Mutating an antibody Fv against an MbtH-like protein

The target is a bacterial MbtH-like domain-containing protein.

Target sequence: MAWDDPDQRLLVVINDEEQYSIWPAYKPIPAGWRAEGMEGNKADCLAHIERVWTDMRPLSLRKTLDAVQ

Starting Fv, numbered sequentially along each chain: VH: QVQLQESGPGLVKPSETLSLTCTVSGGSMKLYLLSWIRQPPGKGLEWIGYIRYDGSANYNPSLRSRVTISVDTSKNQFSLKLSSVTAADTAVYYCARELALGDFPFSADEIWGQGTMVTVSS VL: DIQMTQSPSSLSASVGDRVTITCQASQDISDDLNWYQQKPGKAPKLLIYDATNLRTGVPSRFSGSGSGTDFTFTISSLQPEDIATYYCQQLGSLPWTFGLGTKVDIK

Modelled complex:
Amino acid sequence: MAWDDPDQRLLVVINDEEQYSIWPAYKPIPAGWRAEGMEGNKADCLAHIERVWTDMRPLSLRKTLDAVQ
Amino acid sequence: QVQLQESGPGLVKPSETLSLTCTVSGGSMKLYLLSWIRQPPGKGLEWIGYIRYDGSANYNPSLRSRVTISVDTSKNQFSLKLSSVTAADTAVYYCARELALGDFPFSADEIWGQGTMVTVSS
Amino acid sequence: DIQMTQSPSSLSASVGDRVTITCQASQDISDDLNWYQQKPGKAPKLLIYDATNLRTGVPSRFSGSGSGTDFTFTISSLQPEDIATYYCQQLGSLPWTFGLGTKVDIK
Repeated sequence: MAWDDPDQRLLVVINDEEQYSIWPAYKPIPAGWRAEGMEGNKADCLAHIERVWTDMRPLSLRKTLDAVQ
Repeated sequence: QVQLQESGPGLVKPSETLSLTCTVSGGSMKLYLLSWIRQPPGKGLEWIGYIRYDGSANYNPSLRSRVTISVDTSKNQFSLKLSSVTAADTAVYYCARELALGDFPFSADEIWGQGTMVTVSS
Repeated sequence: DIQMTQSPSSLSASVGDRVTITCQASQDISDDLNWYQQKPGKAPKLLIYDATNLRTGVPSRFSGSGSGTDFTFTISSLQPEDIATYYCQQLGSLPWTFGLGTKVDIK
């Protein structure tokens, strides 16, 4: 089943910089990324990311800026 | 449906700056590489560069000294500036978005704008 | 930069013919190769991603094969609406580069 199929089961994935993306559930997750916990169709995964990923600055940058404050 | 639309002046004078905007409608920029590609009349395609939503960019080395791509998250837009243009920069300019993990594109979720012709002429 | 050598530059074939287009990369790009169709006055349309994966909604007469440096795009039975220029694009290494294109016409 093509990964661009709207009914394809996807995972929400996250990296060590707390950046988000989606990934096909049937494929091994690439190095540097891990399952965030949310799964579903594309629309549900994107809606979840919109809710939870509100500070899009990479984590390392956030730590640098917060240390100055 | 997600749509991308290029806008900007179709005529630019030599030595000036070409400036284009891509408006993303009905969809997000967050998970995507936001790219510019051009095609001189009757010729092939040249990737110009991409930007990520966080502002980080990668440019074709052939154009890097003259190109800047930027993102305006409040307007759901990203833009191209190409400085010091010559007749060789005459082309159809396309914007596109492509799903990615970081800087790695992997996507059938790739969408192009319809393109806009930019002519560099006196 | 990775050079993509696309062959042939043009071809003419009859409706129903099998059409084959090749791309060779100047270095190993694994399966990071896309195939596009472009009709006059239109943006390129992605047909095949990651060398072999047919995009949803693309007719099954289109296919892609290969990995590493040698890639093939095939139309199993050419149709009149397939008149276009076809391009490969590598995404294995920046800058991403395209083949020069193959113009496909009907006799």

All structures and binding outcomes here come from computation, not measurement.

1. Heavy-chain A100L + F106I + light-chain R55N leaves the calculation about indifferent. The backbone at heavy-chain 100 gains a hydrogen bond to target S21, but heavy-chain 106 and light-chain Y49 lose their packing against target W3, and contacts with target D4 disappear. Gain and losses may roughly cancel. The starting design remains the current lead.

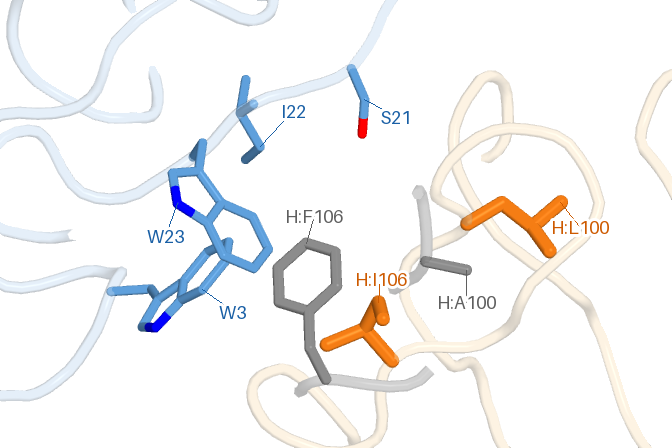
Heavy-chain F106I and A100L near target W3 and S21, with old side chains gray, new ones orange and target residues blue. Dashes in these pictures mark polar contacts in a single prediction; only those that persist from model to model count as bonds in the text.

2. The calculation disfavors heavy-chain R52E + L101V + F106H. In the lead, CDR-H3 residues L101 and F106 rest against target S21 and W3, while R52 has no lasting contact. Less hydrophobic surface on this loop may be the cost, but the mutant cannot be placed reliably.

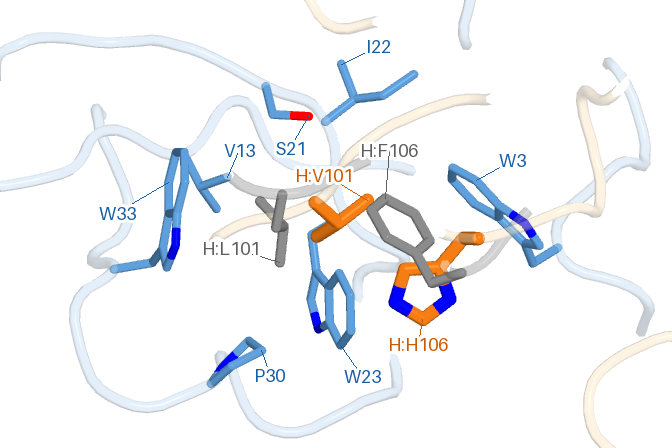
Heavy-chain L101V and F106H, overlaid on the earlier pose, near target W3, S21 and W23.

3. Heavy-chain Y32F + L101D + G102P is strongly disfavored. Aspartate puts a charge where leucine met target S21, and proline constrains the backbone beside target W33. Either could upset CDR-H3, although no dependable complex emerges to show how.

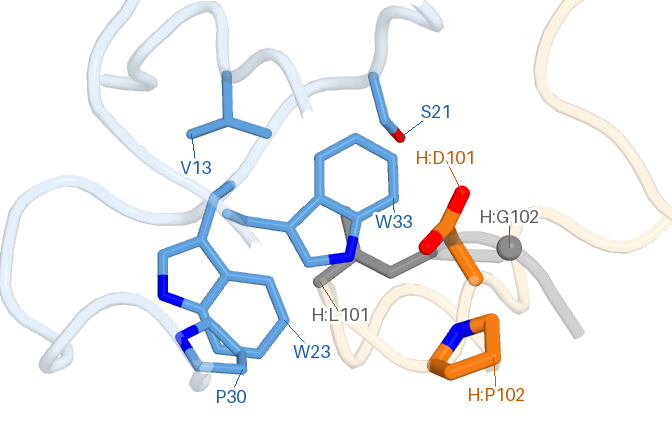
Heavy-chain L101D and G102P, overlaid on the earlier pose, near target S21, W23 and W33.

4. Heavy-chain D54S + D109E + light-chain T56S is disfavored despite its modest substitutions. Glutamate preserves the salt bridge to target K42, and heavy-chain 54 gives up only marginal contacts. The clearest loss is in CDR-L2, where threonine hydrogen-bonded to target D4 and serine merely grazes it.

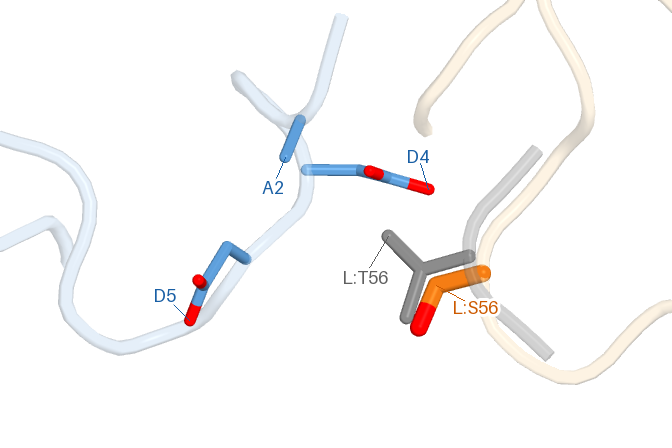
Light-chain T56S beside target A2, D4 and D5.

5. With heavy-chain L99E + A100T + F106A, the mutant is disfavored. Alanine removes the ring that lay against target W3, and glutamate brings a charge near the nonpolar target I22. Both are plausible costs, but the mutant's placement is uncertain.

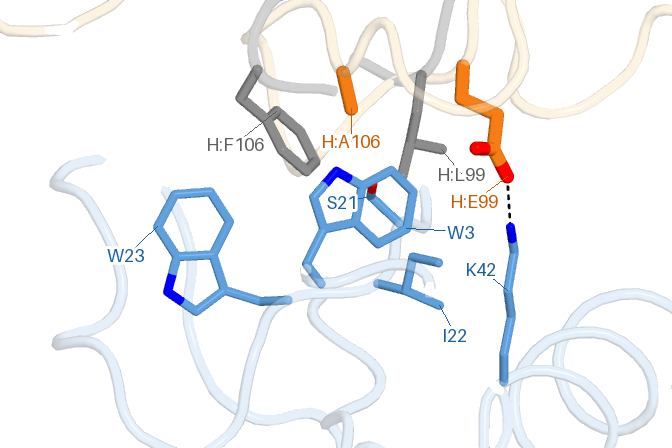
Heavy-chain L99E and F106A near target W3, I22 and K42.

6. Heavy-chain D54E + S107N + light-chain R55W is neither favored nor disfavored. Tryptophan lies against target W3 and D4, whereas arginine only brushed D4, but heavy-chain A108 loses its own contact with D4. The heavy-chain substitutions make little contact, and the starting design still leads.

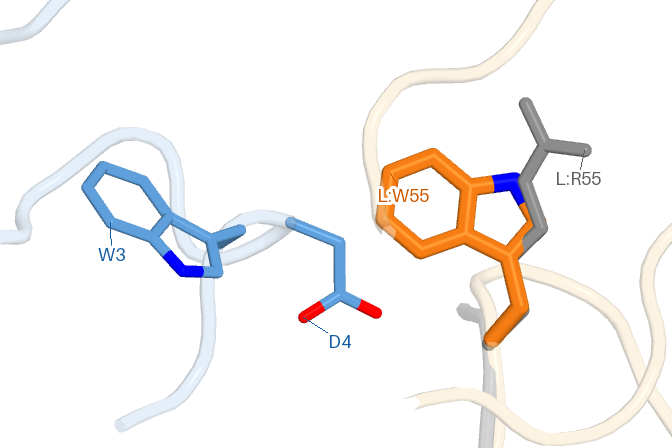
Light-chain R55W near target W3 and D4, with the old binder overlaid on the new pose.

7. The calculation favors heavy-chain F106Q + light-chain R55H. Heavy-chain 106 trades packing against target W3 for target W23. The histidine has no steady partner, but neighboring light-chain T56 gains contacts with target M1 and A2. These changes apparently outweigh some packing lost elsewhere and the approach of heavy-chain R97 to the likewise positive target K42. This mutant becomes the current lead.

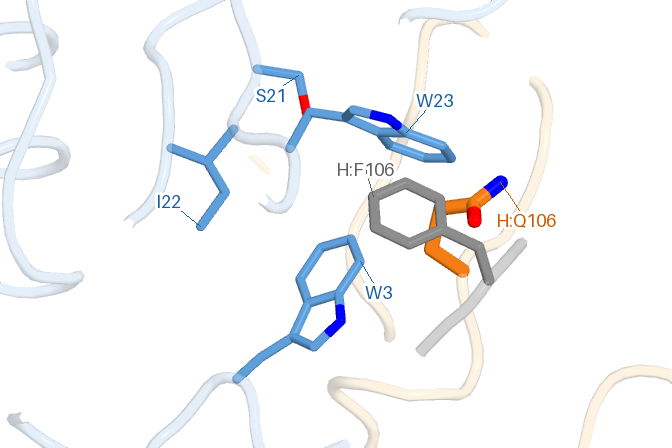
Heavy-chain F106Q among target W3, S21, I22 and W23.

8. Heavy-chain K30W + L101V + light-chain N53E is disfavored. In CDR-H1, lysine formed a salt bridge with target E50 and a hydrogen bond to the backbone of target W53. Tryptophan packs there but makes neither bond, and heavy-chain L31 loses target L46 and I49. Valine retains leucine's contacts with target W23, P30 and W33, and the glutamate only skims target Y26, so the CDR-H1 losses seem the likelier cause.

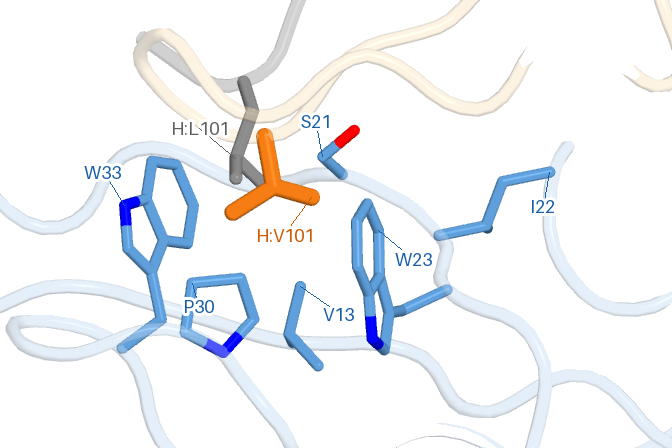
Heavy-chain L101V near target V13, W23, P30 and W33.

9. Heavy-chain S28R + L31N + Y53L is favored by the calculation. Serine had no stable contact, whereas arginine reaches the target helix, lying against L46 and forming a salt bridge with E50. Heavy-chain K30 also gains a hydrogen bond to that glutamate's backbone. Asparagine keeps only target L46 of its predecessor's partners, while L53 preserves the contact with target M56. The firmer hold around target E50 probably helps, and this mutant is now the current lead.

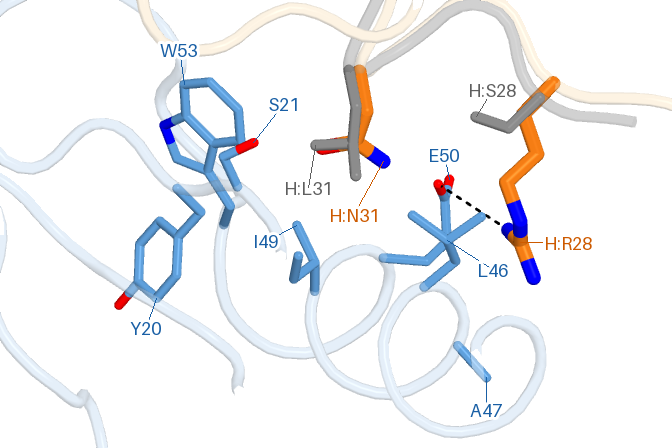
Heavy-chain L31N and S28R near target L46, I49 and E50.

10. For heavy-chain R28S + K30S + Q106F, the calculation is strongly unfavorable. Serines are too short to replace the basic side chains reaching target E50. Phenylalanine cannot reproduce glutamine's hydrogen bonds to target S21 and the I22 backbone. No trustworthy pose results, so these costs cannot be separated.

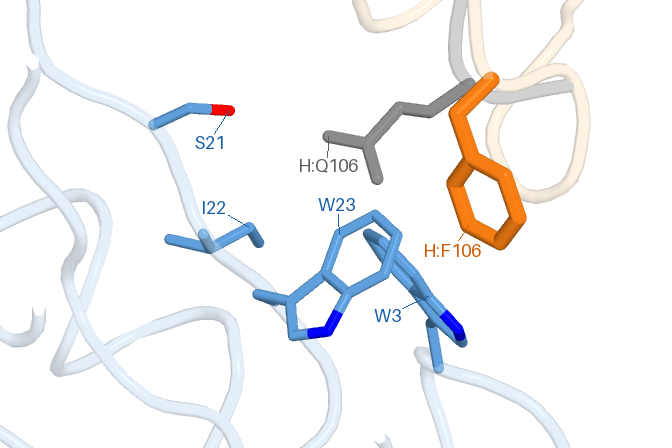
Heavy-chain Q106F, overlaid on the earlier pose, near target W3, S21, I22 and W23.

11. Heavy-chain L53I + D54E + L101S is disfavored. Isoleucine keeps target M56 and glutamate meets target Q19, but serine leaves the hydrophobic patch of target W23, P30 and W33 for W3 and the I22 backbone. The pose shifts, and heavy-chain K30 loses target E50. New CDR-H3 hydrogen bonds apparently do not compensate.

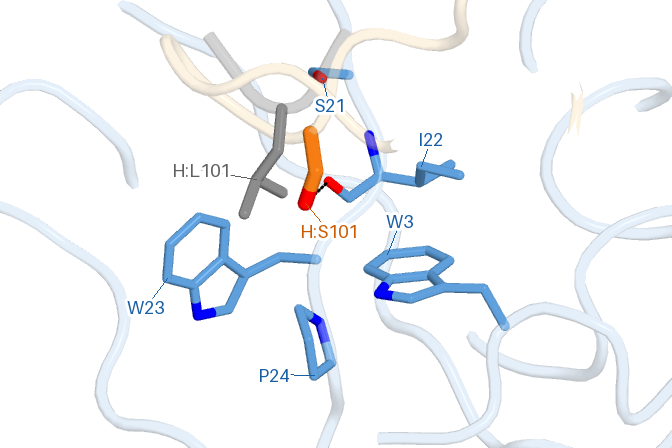
Heavy-chain L101S near target W3, I22 and W23, with the old binder overlaid on the new pose.

12. The calculation strongly disfavors heavy-chain K30I + R52T + D109S. Isoleucine cannot supply lysine's hydrogen bonds to the backbone of target E50 and W53, and serine lacks the charge that paired with target K42. R52 only grazed target Q19, so the other losses probably matter more, though the complex is too uncertain to confirm this.

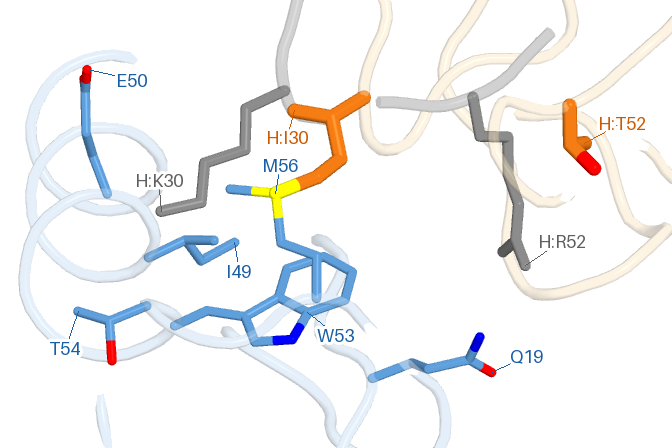
Heavy-chain K30I and R52T near target Q19, E50, W53 and M56.

13. Heavy-chain R28Y + Q106I + light-chain T56V is favored. Tyrosine gives up the salt bridge but lies against target L46 and E50. Isoleucine keeps target W3 while losing W23 and glutamine's hydrogen bonds, and valine settles against target A2, which by now threonine only brushed. Nonpolar packing seems able to replace those polar bonds. Isoleucine at heavy-chain 106 also appeared in the neutral first mutant, so its value may depend on its surroundings. This mutant takes over as the current lead.

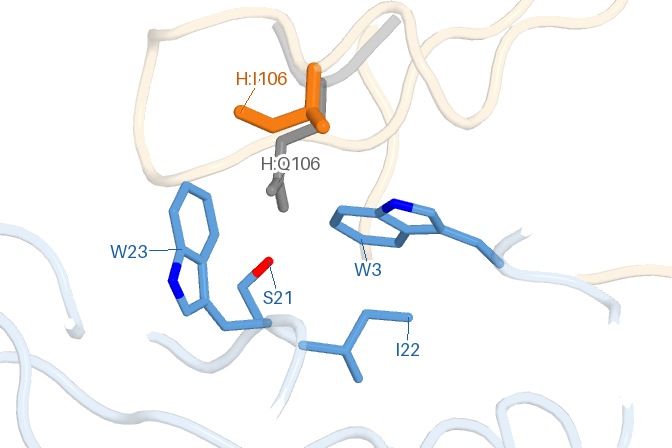
Heavy-chain Q106I beside target W3, S21, I22 and W23.

14. Heavy-chain Y32N + L101Y + I106Y is strongly disfavored, and the Fv adopts a different pose. Y101 meets target W3, I22 and W23 but abandons P30 and W33. Y106 loses target W3, and N32 loses slight contacts with target K42 and L46. The bulky rings may not fit where the aliphatic side chains sat.

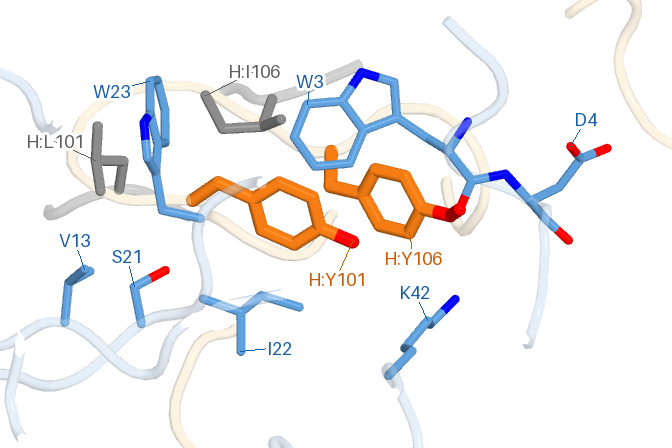
Heavy-chain L101Y and I106Y near target W3, I22 and W23.

15. Heavy-chain N31S + R52K + G102V is favored by the calculation. Position 31 moves from target L46 and I49 to a strand, touching S21 and hydrogen-bonding to the Y20 backbone. Valine rests against target Q19 and W33, which glycine scarcely reached, while K52 has no lasting partner. Heavy-chain Y28, Y32 and I106 gain packing against target A47, L46 and W23, respectively. The closer fit plausibly outweighs a lost salt bridge between heavy-chain K30 and target E50, and this mutant becomes the current lead.

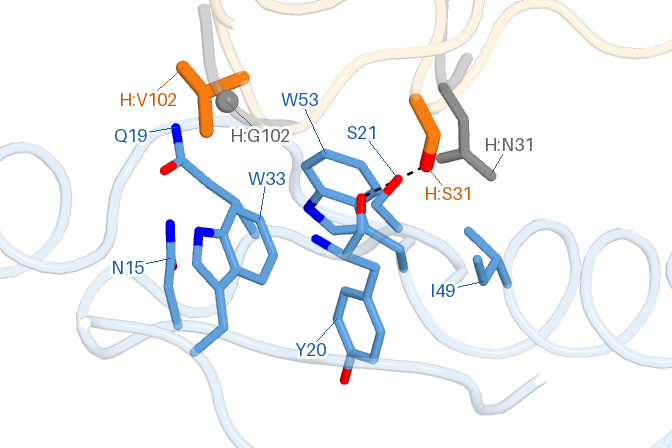
Heavy-chain N31S and G102V near target Q19, Y20, S21 and W33.

That last mutant is the best overall, strongly favored over the start and with a confidently predicted interface. It carries heavy-chain S28Y + L31S + R52K + Y53L + G102V + F106I and light-chain R55H + T56V.

Final Fv: VH: QVQLQESGPGLVKPSETLSLTCTVSGGYMKSYLLSWIRQPPGKGLEWIGYIKLDGSANYNPSLRSRVTISVDTSKNQFSLKLSSVTAADTAVYYCARELALVDFPISADEIWGQGTMVTVSS VL: DIQMTQSPSSLSASVGDRVTITCQASQDISDDLNWYQQKPGKAPKLLIYDATNLHVGVPSRFSGSGSGTDFTFTISSLQPEDIATYYCQQLGSLPWTFGLGTKVDIK

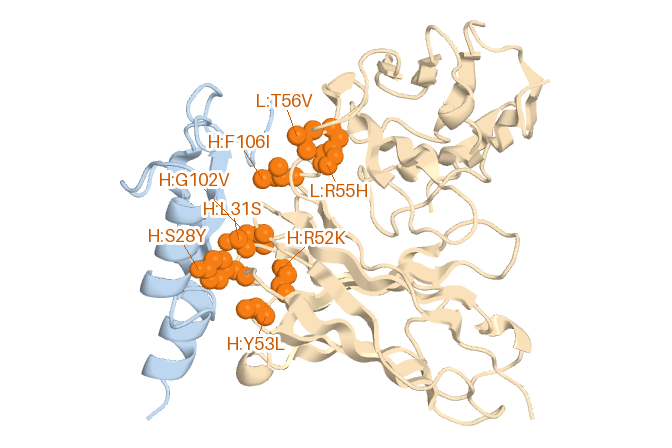
The final complex, with the target pale blue, the binder pale orange and side chains that differ from the start as orange spheres.

Because every mutant combines mutations, the preferences of single positions remain inferences. Against this target, the predictions favor aliphatic CDR-H3 side chains around the tryptophans: heavy-chain L101 against target W23, P30 and W33, V102 against W33 and Q19, and I106 against W3 and W23, where glutamine also serves. Along the target helix, they favor a long or aromatic residue at heavy-chain 28 covering L46 and E50, with heavy-chain K30 bonding to the backbone of E50 and W53. Small, polar heavy-chain S31 suits the target Y20 backbone, and heavy-chain D109 pairs with target K42. At the edges, nonpolar heavy-chain L53 and light-chain V56 meet target M56 and A2.

The predictions argue against replacing heavy-chain K30, L101 or D109, since every mutant that does so is disfavored. They also discourage returning an aromatic ring to heavy-chain 106 or placing proline at heavy-chain 102.